Substitutions in a minibinder against a DUF1731 domain-containing protein

The starting design is a 70-residue minibinder that lays a strand alongside a strand of its target, a DUF1731 domain-containing protein from Bacteroidota, and rests a helix against a neighbouring target helix. All structures here are computed, and whether a substitution helps, harms or preserves binding is likewise judged by computation rather than measured.

Target sequence: MAPVKAFGKRLVILRTGIVLSNEGGALVEFKKPLLFKTAAILGAGNQMISWIHVDDLCNQYIYAIENEQMNGVYNAVAPTPVSNKTLTIELAKKICGSLYIPFYVPAFVLKIVLGEMSIEVLKSATVSSRKMEAAGFQFQYPTINDALTQLTS

Starting binder sequence: QRREVVIYFDFLARPAYPPEAREDLILQLMIRVIQRIGRRHGLDPAAVERLARRAADAVIALQDEYRRRQ

Folding the sequences together gives this model.
């Protein structure tokens, strides 16, 4: 038996969705085409995104520290996944109002531009937040509209 | 003494396609965590950022260790 097992540490694994932040990551990339009034929908845009606002992720990290009954695997995602199209269009509306051009980017173009990363932007990931909610965690930004409103303000 | 906690991030969508983006995210998170804890306990804000950098480095090292054991 390893000494670490003999003392018993509490392990919390946060299976983390796409983190929405203005300081890097996917949201910064989604915002770039909107500088030119273009809402770039990746592929057909049907791929589902399990996302979380960066401040909710931070609060879940703190929650895991402070709540000793948390143990095991938790999905760190907002309650409702959204499609790439929904996220892109809602972001465009908040940044550009009605003055934007939606544009579908074909998968083969994504492969040329992004290489192997095109696989990640085209695949769906939908997971449930129910275990984290059952642990008593309260979201500050539970909906994509709430999250994008704060992230564009 | 209470049980120590180990918190591991398992990024589902691998949004950190360059490895640096994942490390930058962890730094963002630790800055926010240390700021929130520091404000609640009246810690010096100037020291909070230094602690956040140290915490981020420790979390990144832990992420690498747990990945190897999987």
């Amino acid at each position: 038996m390893a000494p670490v097992k003999a003392f018993g540490k509490r392990l919390v694994i946060l299976r983390t969705g796409i983190v929405l932040s203005n300081e890097g990551g996917a949201l910064v990339e989604f915002k770039k085409p909107l500088l030119f009034k273009t809402a770039a929908i990746l592929g057909a845009g049907n791929q589902m995104i399990s996302w979380i606002h960066v401040d909710d992720l931070c609060n879940q990290y703190i929650y895991a520290i402070e709540n000793e009954q948390m143990n095991g695997v938790y999905n760190a995602v907002a309650p409702t996944p959204v499609s790439n199209k929904t996220l892109t269009i809602e972001l465009a509306k908040k940044i550009c109002g009605s003055l934007y051009i939606p544009f579908y980017v074909p998968a083969f173009v994504l492969k040329i531009v992004l290489g192997e990363m095109s696989i990640e932007v085209l695949k769906s990931a939908t997971v449930s937040s129910r275990k984290m909610e059952a642990a008593g965690f309260q979201f500050q930004y539970p909906t994509i509209n709430d999250a994008l409103t704060q992230l564009t303000s | 003494q209470r049980r120590e906690v180990v918190i591991y991030f398992d990024f589902l969508a691998r949004p950190a396609y360059p490895p640096e983006a994942r490390e930058d995210l962890i730094l963002q998170l630790m800055i926010r965590v240390i700021q929130r804890i520091g404000r609640r306990h009246g810690l010096d804000p100037a020291a909070v950022e230094r602690l956040a950098r140290r915490a981020a480095d420790a979390v990144i090292a832990l992420q690498d260790e747990y990945r190897r054991r999987q």

Binder residues 4 to 12 form backbone hydrogen bonds with the target segment from Arg10 to Thr16. Binder Ile7, Phe9, Leu29, Met30 and Val33 cover a hydrophobic patch around target Leu14, Leu57, Cys58 and Tyr61, while binder Arg32, Arg36 and Arg40 reach acidic residues beside it. Each design is built on the running best, initially this starting design, and compared with it.

The first design combines L12G, Q28P and R32E, and the result is a large predicted loss. The model cannot place it reliably, so only the old contacts offer clues. Binder Gln28 hydrogen-bonded to target Ser21, and binder Arg32 formed salt bridges with target Glu23 and Asp55. A glutamate would probably be repelled there, proline can disrupt a helix, and glycine removes the binder's Leu12 side chain from target Val127.

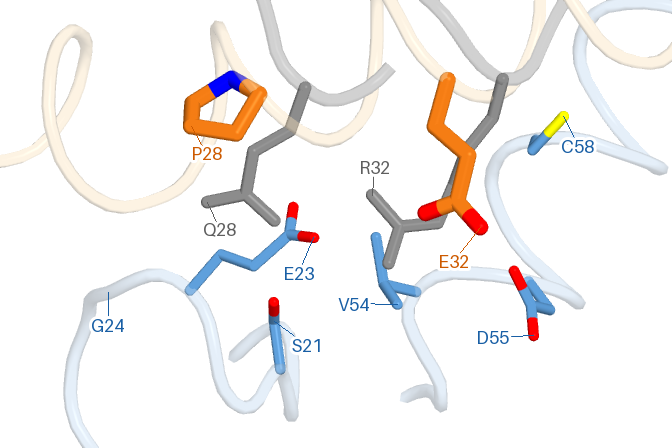
R32E and Q28P overlaid on the earlier pose near target Ser21, Glu23 and Asp55, with old side chains gray, new ones orange and target residues blue. Each close-up shows one of several predicted models, with close polar atoms joined by dashes; some don't hold up in repeat predictions, and the text doesn't count them.

With V5K and Y66F, the binder is far less likely to bind, by the model, and its position is uncertain. Val5, on the binder's strand, lay against target Arg10 and Ile65, so lysine may bring an unwelcome positive charge beside that arginine. Tyr66, on the binder's second helix, touched target Leu11 and now lacks its hydroxyl. The effects cannot be separated.

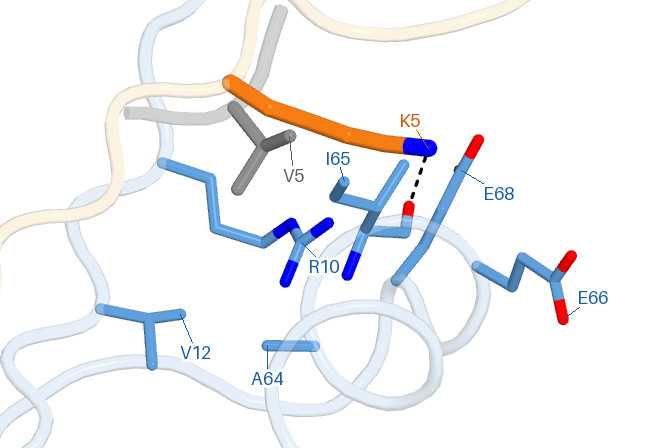
V5K beside target Arg10, Val12 and Ile65.

V5I, L29G and R32E together are predicted to weaken binding greatly, and no dependable pose emerges. Isoleucine is a modest enlargement at position 5. Likelier causes are the charge reversal at 32 and the glycine at 29, which is a poor helix former and cannot cover target Leu57 and Cys58 as leucine did.

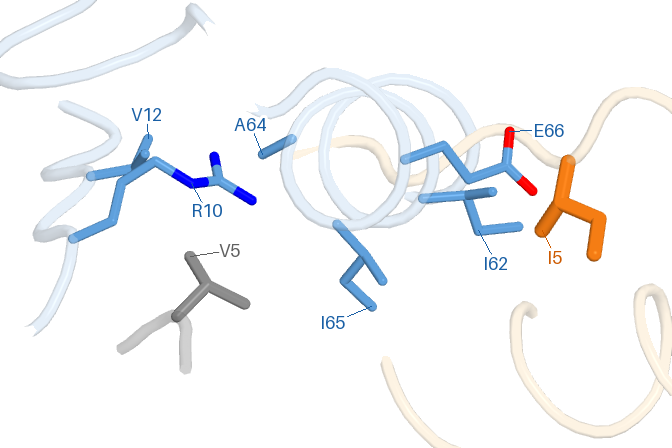
V5I overlaid on the earlier pose near target Arg10 and Ile65.

Next come R3M, L12P and R32E, which are predicted to be strongly deleterious. The docking is again unresolved. Binder Arg3 hydrogen-bonded to the backbone of target Gly8 and Lys9, which a methionine side chain cannot replicate, and proline constrains the loop where binder Leu12 paired with target Thr16. R32E is a recurring suspect, though it never appears alone.

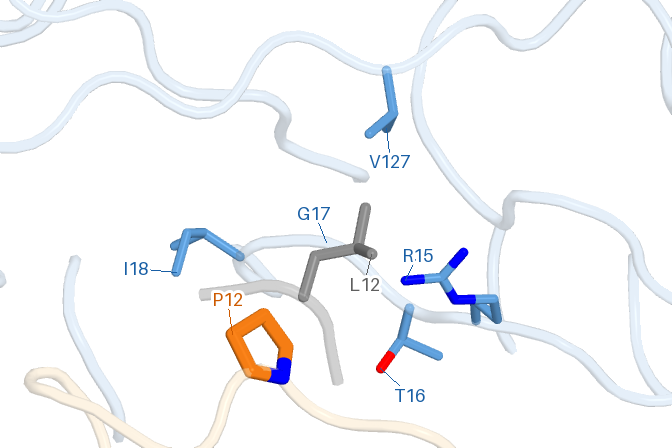
L12P next to target Arg15, Thr16 and Val127.

Substituting R3Y and E4V near the binder's N terminus gives a design far inferior by the score. Tyr3 trades the hydrogen bonds to the backbone of target Gly8 and Lys9 for one to target Glu68. Val4 keeps the strand pairing and touches target Leu11, but gives up the salt bridge from binder Glu4 to target Lys9. The new contacts apparently do not compensate for the old ones.

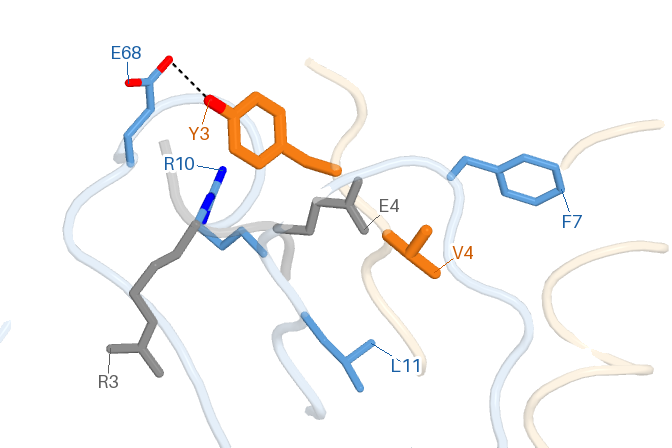
R3Y and E4V near target Arg10, Leu11 and Glu68, with the old binder overlaid on the new pose.

L29D, R32H and R36Q, all on the binder's first helix, bring a large predicted loss and leave the binding mode undetermined. Aspartate puts a charge where leucine met target Leu57 and Cys58. Histidine and glutamine replace the arginines that paired with target Asp55. The helix plausibly loses both its hydrophobic fit and its charge complementarity.

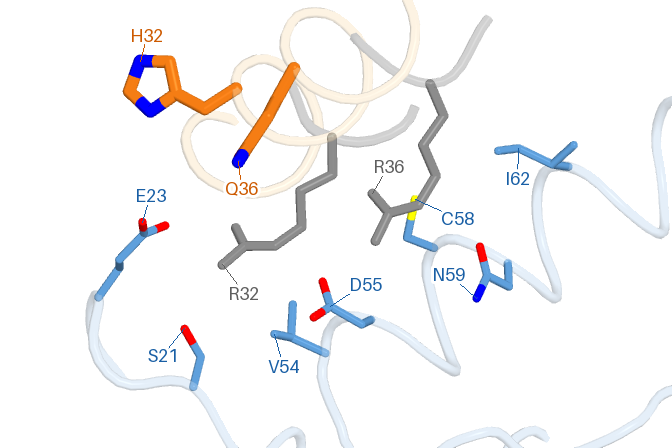
R36Q and R32H overlaid on the earlier pose near target Glu23, Asp55 and Asn59.

The design carrying I7F and Y66W is much less likely to bind, by the model, which finds no convincing arrangement for it. Binder Ile7 nestled among target Leu14, Tyr61, Ala64 and Ile65, and binder Tyr66 rested on target Leu11. Both replacements are bulkier, so crowding is a reasonable guess: a hydrophobic side chain must also be the right shape.

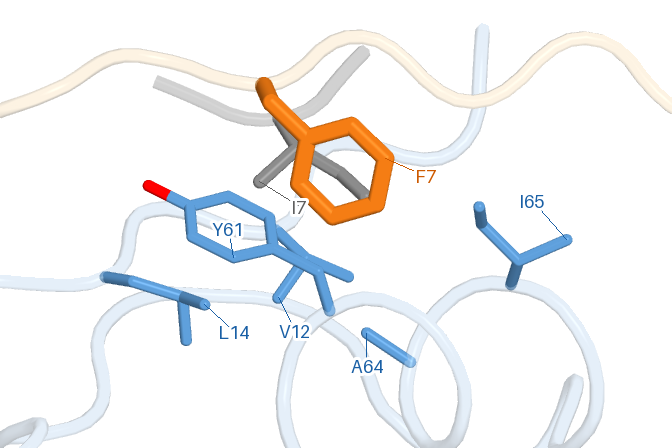
I7F among target Leu14, Tyr61, Ala64 and Ile65.

V6A, I7E and Q28P are predicted to be highly deleterious as a set, and yield no trustworthy complex. Alanine shortens a side chain that touched target Lys9 and Leu11. Glutamate would bury a charge in the hydrophobic site around position 7, and proline again replaces the helix residue that bonded to target Ser21.

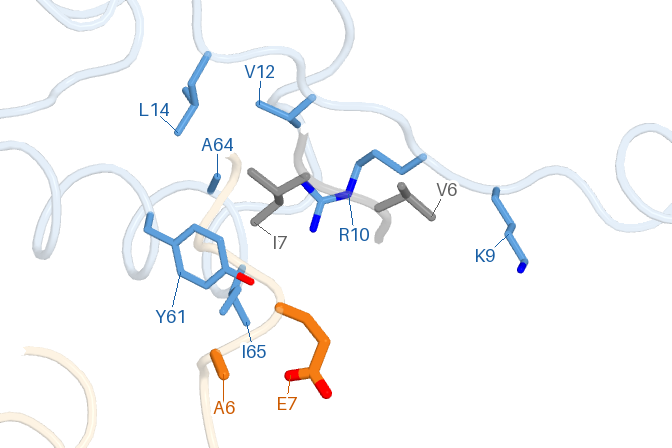
I7E and V6A overlaid on the earlier pose near target Lys9, Leu14 and Tyr61.

For D10P, L12E and V33E, the prediction is much weaker binding, with no settled pose. Binder Asp10 paired through its backbone with target Leu14 and Thr16, and proline lacks the amide hydrogen that such pairing uses. The glutamates replace hydrophobic residues, Leu12 against target Val127 and Val33 against target Cys58, Tyr61 and Ile62. Any of these could contribute.

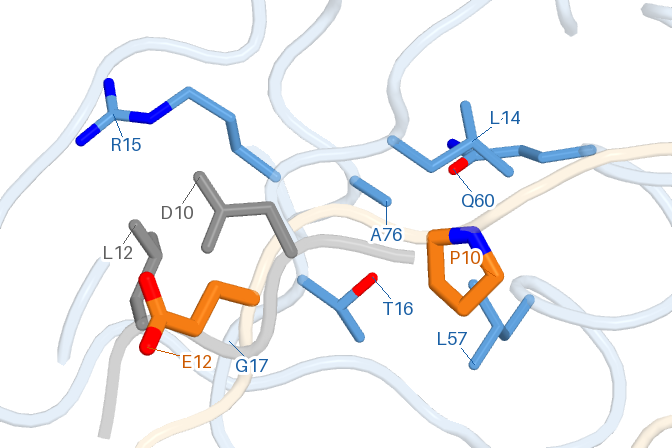
L12E and D10P overlaid on the earlier pose near target Leu14, Arg15 and Thr16.

Pairing V6A with L12S is predicted to be neutral, and the starting design remains the running best. Binder Ala6 loses its side-chain contacts but keeps its backbone bonds to target Arg10 and Val12. Binder Ser12 only grazes target Arg15 and no longer pairs with target Thr16. Neither original side chain seems essential, which points to the accompanying substitutions in the earlier V6A design.

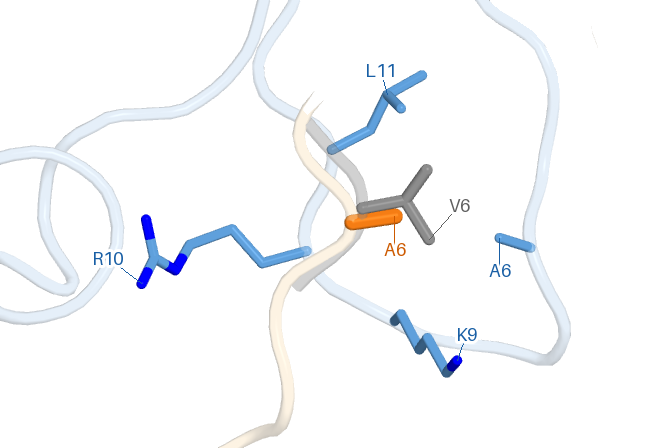
V6A beside target Lys9, Arg10 and Leu11.

Q28E on its own is a predicted gain. Like glutamine, binder Glu28 hydrogen-bonds to target Ser21 and lies against target Glu23. Elsewhere, binder Tyr8 and Tyr66 pick up contacts with target Leu11 and Ile13, respectively, while binder Arg32 loses its salt bridge to target Glu23. A carboxylate may accept the serine's hydrogen bond more strongly, but the contacts do not settle the reason. Q28E is carried forward.

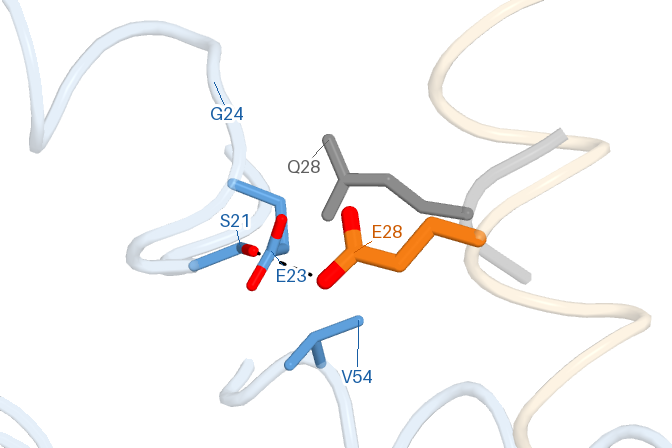
Q28E near target Ser21 and Glu23.

Adding F9L, P15G and P19R is predicted to strengthen binding. Binder Leu9 keeps the contacts with target Leu14 and Tyr61 but not Leu57, and binder Leu29 now reaches target Tyr61 too. Gly15 only brushes target Met117 and Glu120, where proline rested on Glu120, and position 19 has no lasting target contact before or after. Repacking around the tyrosine may help, though no substitution can be credited individually. All three join the running best.

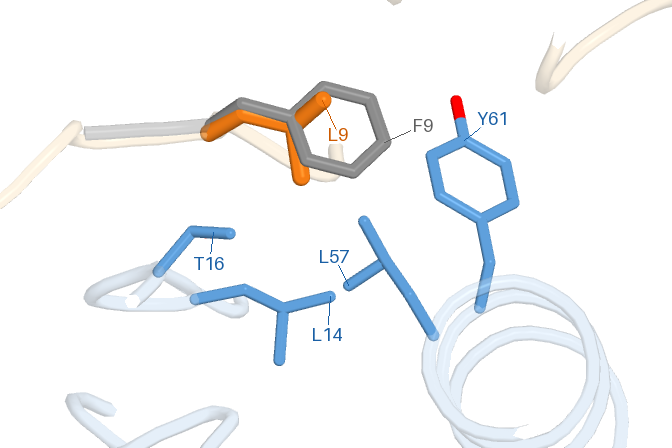
F9L among target Leu14, Leu57 and Tyr61.

Y8P, E28A and V33I produce a large predicted loss. Proline in the binder's strand keeps a backbone bond to target Leu14 but loses the one to target Val12. Ala28 cannot hydrogen-bond to target Ser21, and Ile33 still touches target Cys58 and Tyr61 but not Ile62. The interrupted strand pairing and the missing serine bond are both plausible causes.

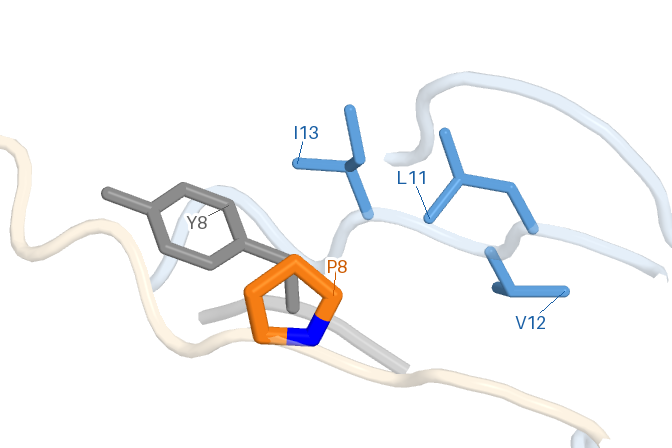
Y8P beside target Leu11, Val12 and Ile13.

E28V alone makes the binder less likely to bind, by the model. Valine still touches target Glu23 but offers nothing to target Ser21, and the return of binder Arg32's salt bridge to that glutamate does not make up the difference. Position 28 appears to favor a hydrogen-bonding side chain, consistent with the alanine and proline designs, although valine's weak helix preference may also count.

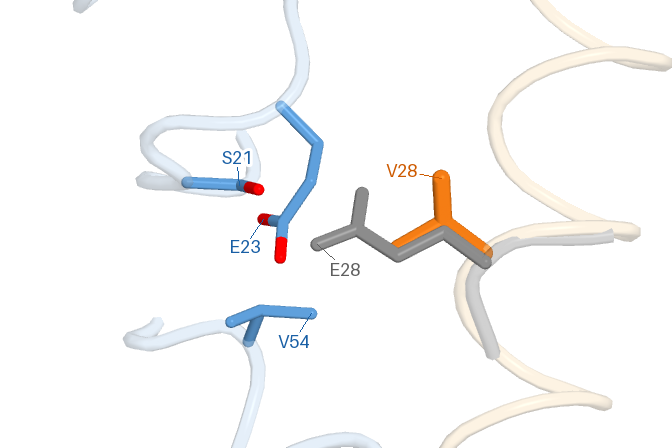
E28V near target Ser21, Glu23 and Val54.

R2Q, V6L and V33L leave predicted binding about the same and are not kept. Binder Gln2 settles against target Glu68, which arginine only skimmed. Leu6 preserves the strand pairing and the contact with target Leu11, while Leu33 retains only target Ile62. Binder Ile7 and Leu25 gain hydrophobic contacts as binder Arg40 loses its salt bridge to target Glu66, so the changes may roughly cancel.

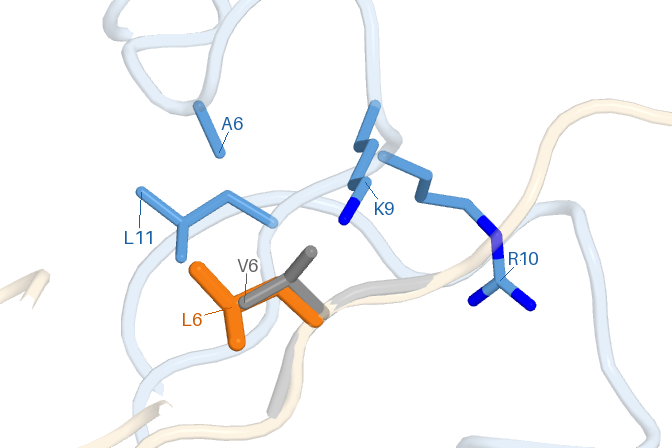
V6L beside target Lys9, Arg10 and Leu11.

With L12F and R14V in the loop after the binder's strand, the design is inferior by the score. Phe12 extends its contacts to target Gly17 and Val77 but loses the backbone bond to target Thr16. Position 14 exchanges a slight touch on target Glu120 for one on target Ile18, and binder Tyr17 loses its hydrogen bond to the backbone of target Val19. The loop may be distorted, since losing the Thr16 bond was tolerated with serine.

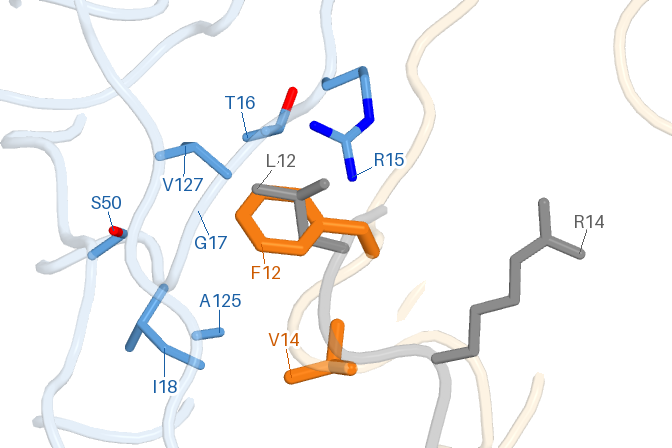
L12F and R14V near target Thr16, Gly17, Ile18 and Val127.

M30I and R32V are predicted to weaken binding sharply. Binder Ile30 touches target Tyr61 as methionine did. Val32 keeps only target Cys58, giving up the contact with target Val54 and the salt bridge to target Asp55. Every design that replaces Arg32 has a large predicted loss, which suggests that its length and charge matter, though other substitutions are always present.

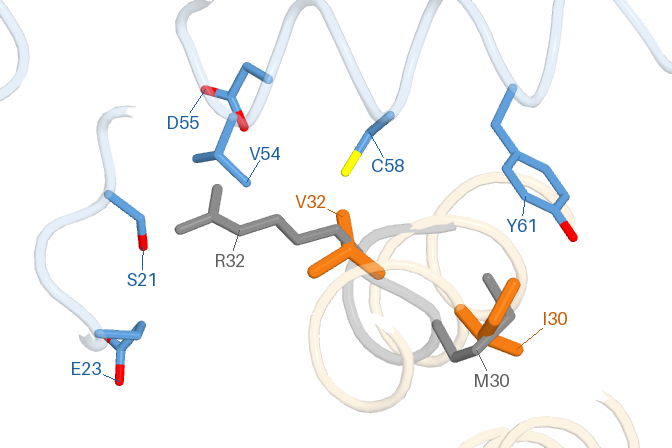
R32V and M30I near target Val54, Asp55, Cys58 and Tyr61.

I31F and Q35R, on the binder's first helix, are predicted to be beneficial. Neither position contacts the target consistently, before or after. Binder Arg32 regains its salt bridge to target Glu23, although binder Glu28 now sits close to that like charge. The effect may be indirect, through helix packing or overall charge, and the contacts do not explain it well. Both substitutions enter the running best.

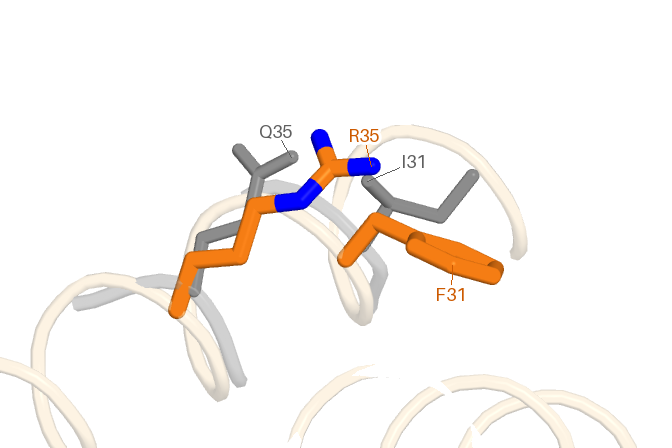
I31F and Q35R, with no target residue close enough to be drawn.

Introducing I7E and Y8D results in a large predicted loss, and the model no longer places the binder with confidence. Binder Ile7 lay against target Leu14, Tyr61 and Ala64, while binder Tyr8 touched target Ile13 and paired with the target strand. Adjacent acids probably suit this hydrophobic stretch poorly, and aspartate is also a weak strand former.

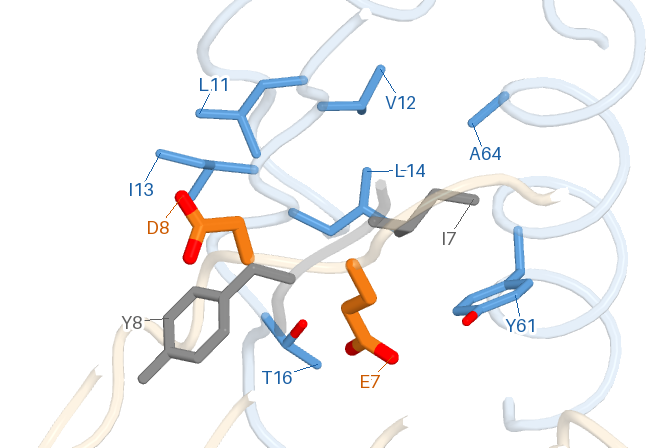
I7E and Y8D overlaid on the earlier pose near target Ile13, Leu14 and Tyr61.

The best design overall carries F9L, P15G, P19R, Q28E, I31F and Q35R. It is far superior to the starting design by the score, and its interface is predicted with confidence.

Final binder sequence: QRREVVIYLDFLARGAYPREAREDLILELMFRVIRRIGRRHGLDPAAVERLARRAADAVIALQDEYRRRQ

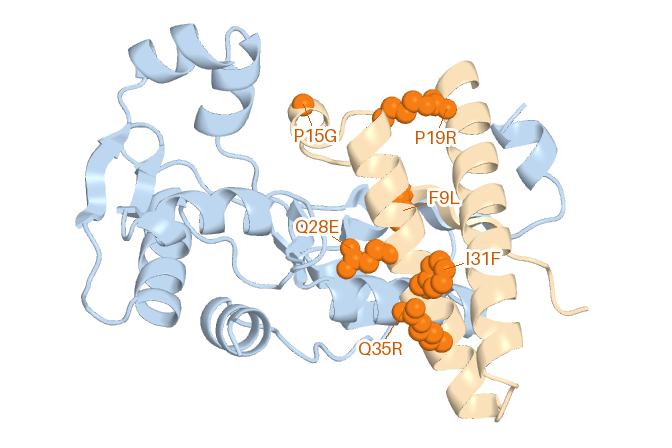
The whole final complex, with the target pale blue, the binder pale orange and side chains that differ from the start as orange spheres.

Against this target, the predictions favor an unbroken binder strand paired with target Arg10 to Thr16, supported by hydrophobic side chains that fit the patch around target Tyr61. That means valine at binder position 5, isoleucine at 7, leucine at 9 and 29, and valine or leucine at 33. At the polar rim, they favor glutamate at 28 for target Ser21 and arginine at 32 for target Glu23 and Asp55. Binder Glu4, which pairs with target Lys9, also seems worth keeping. Positions 6 and 12 tolerate smaller side chains.

The predictions disfavor prolines in the paired strand or the contacting helix, charges or glycine on the hydrophobic face, aromatic bulk at position 7, and loss of the positive charge at 32. Most of these lessons come from combined substitutions, so they are less certain than the preference at position 28, which was examined alone.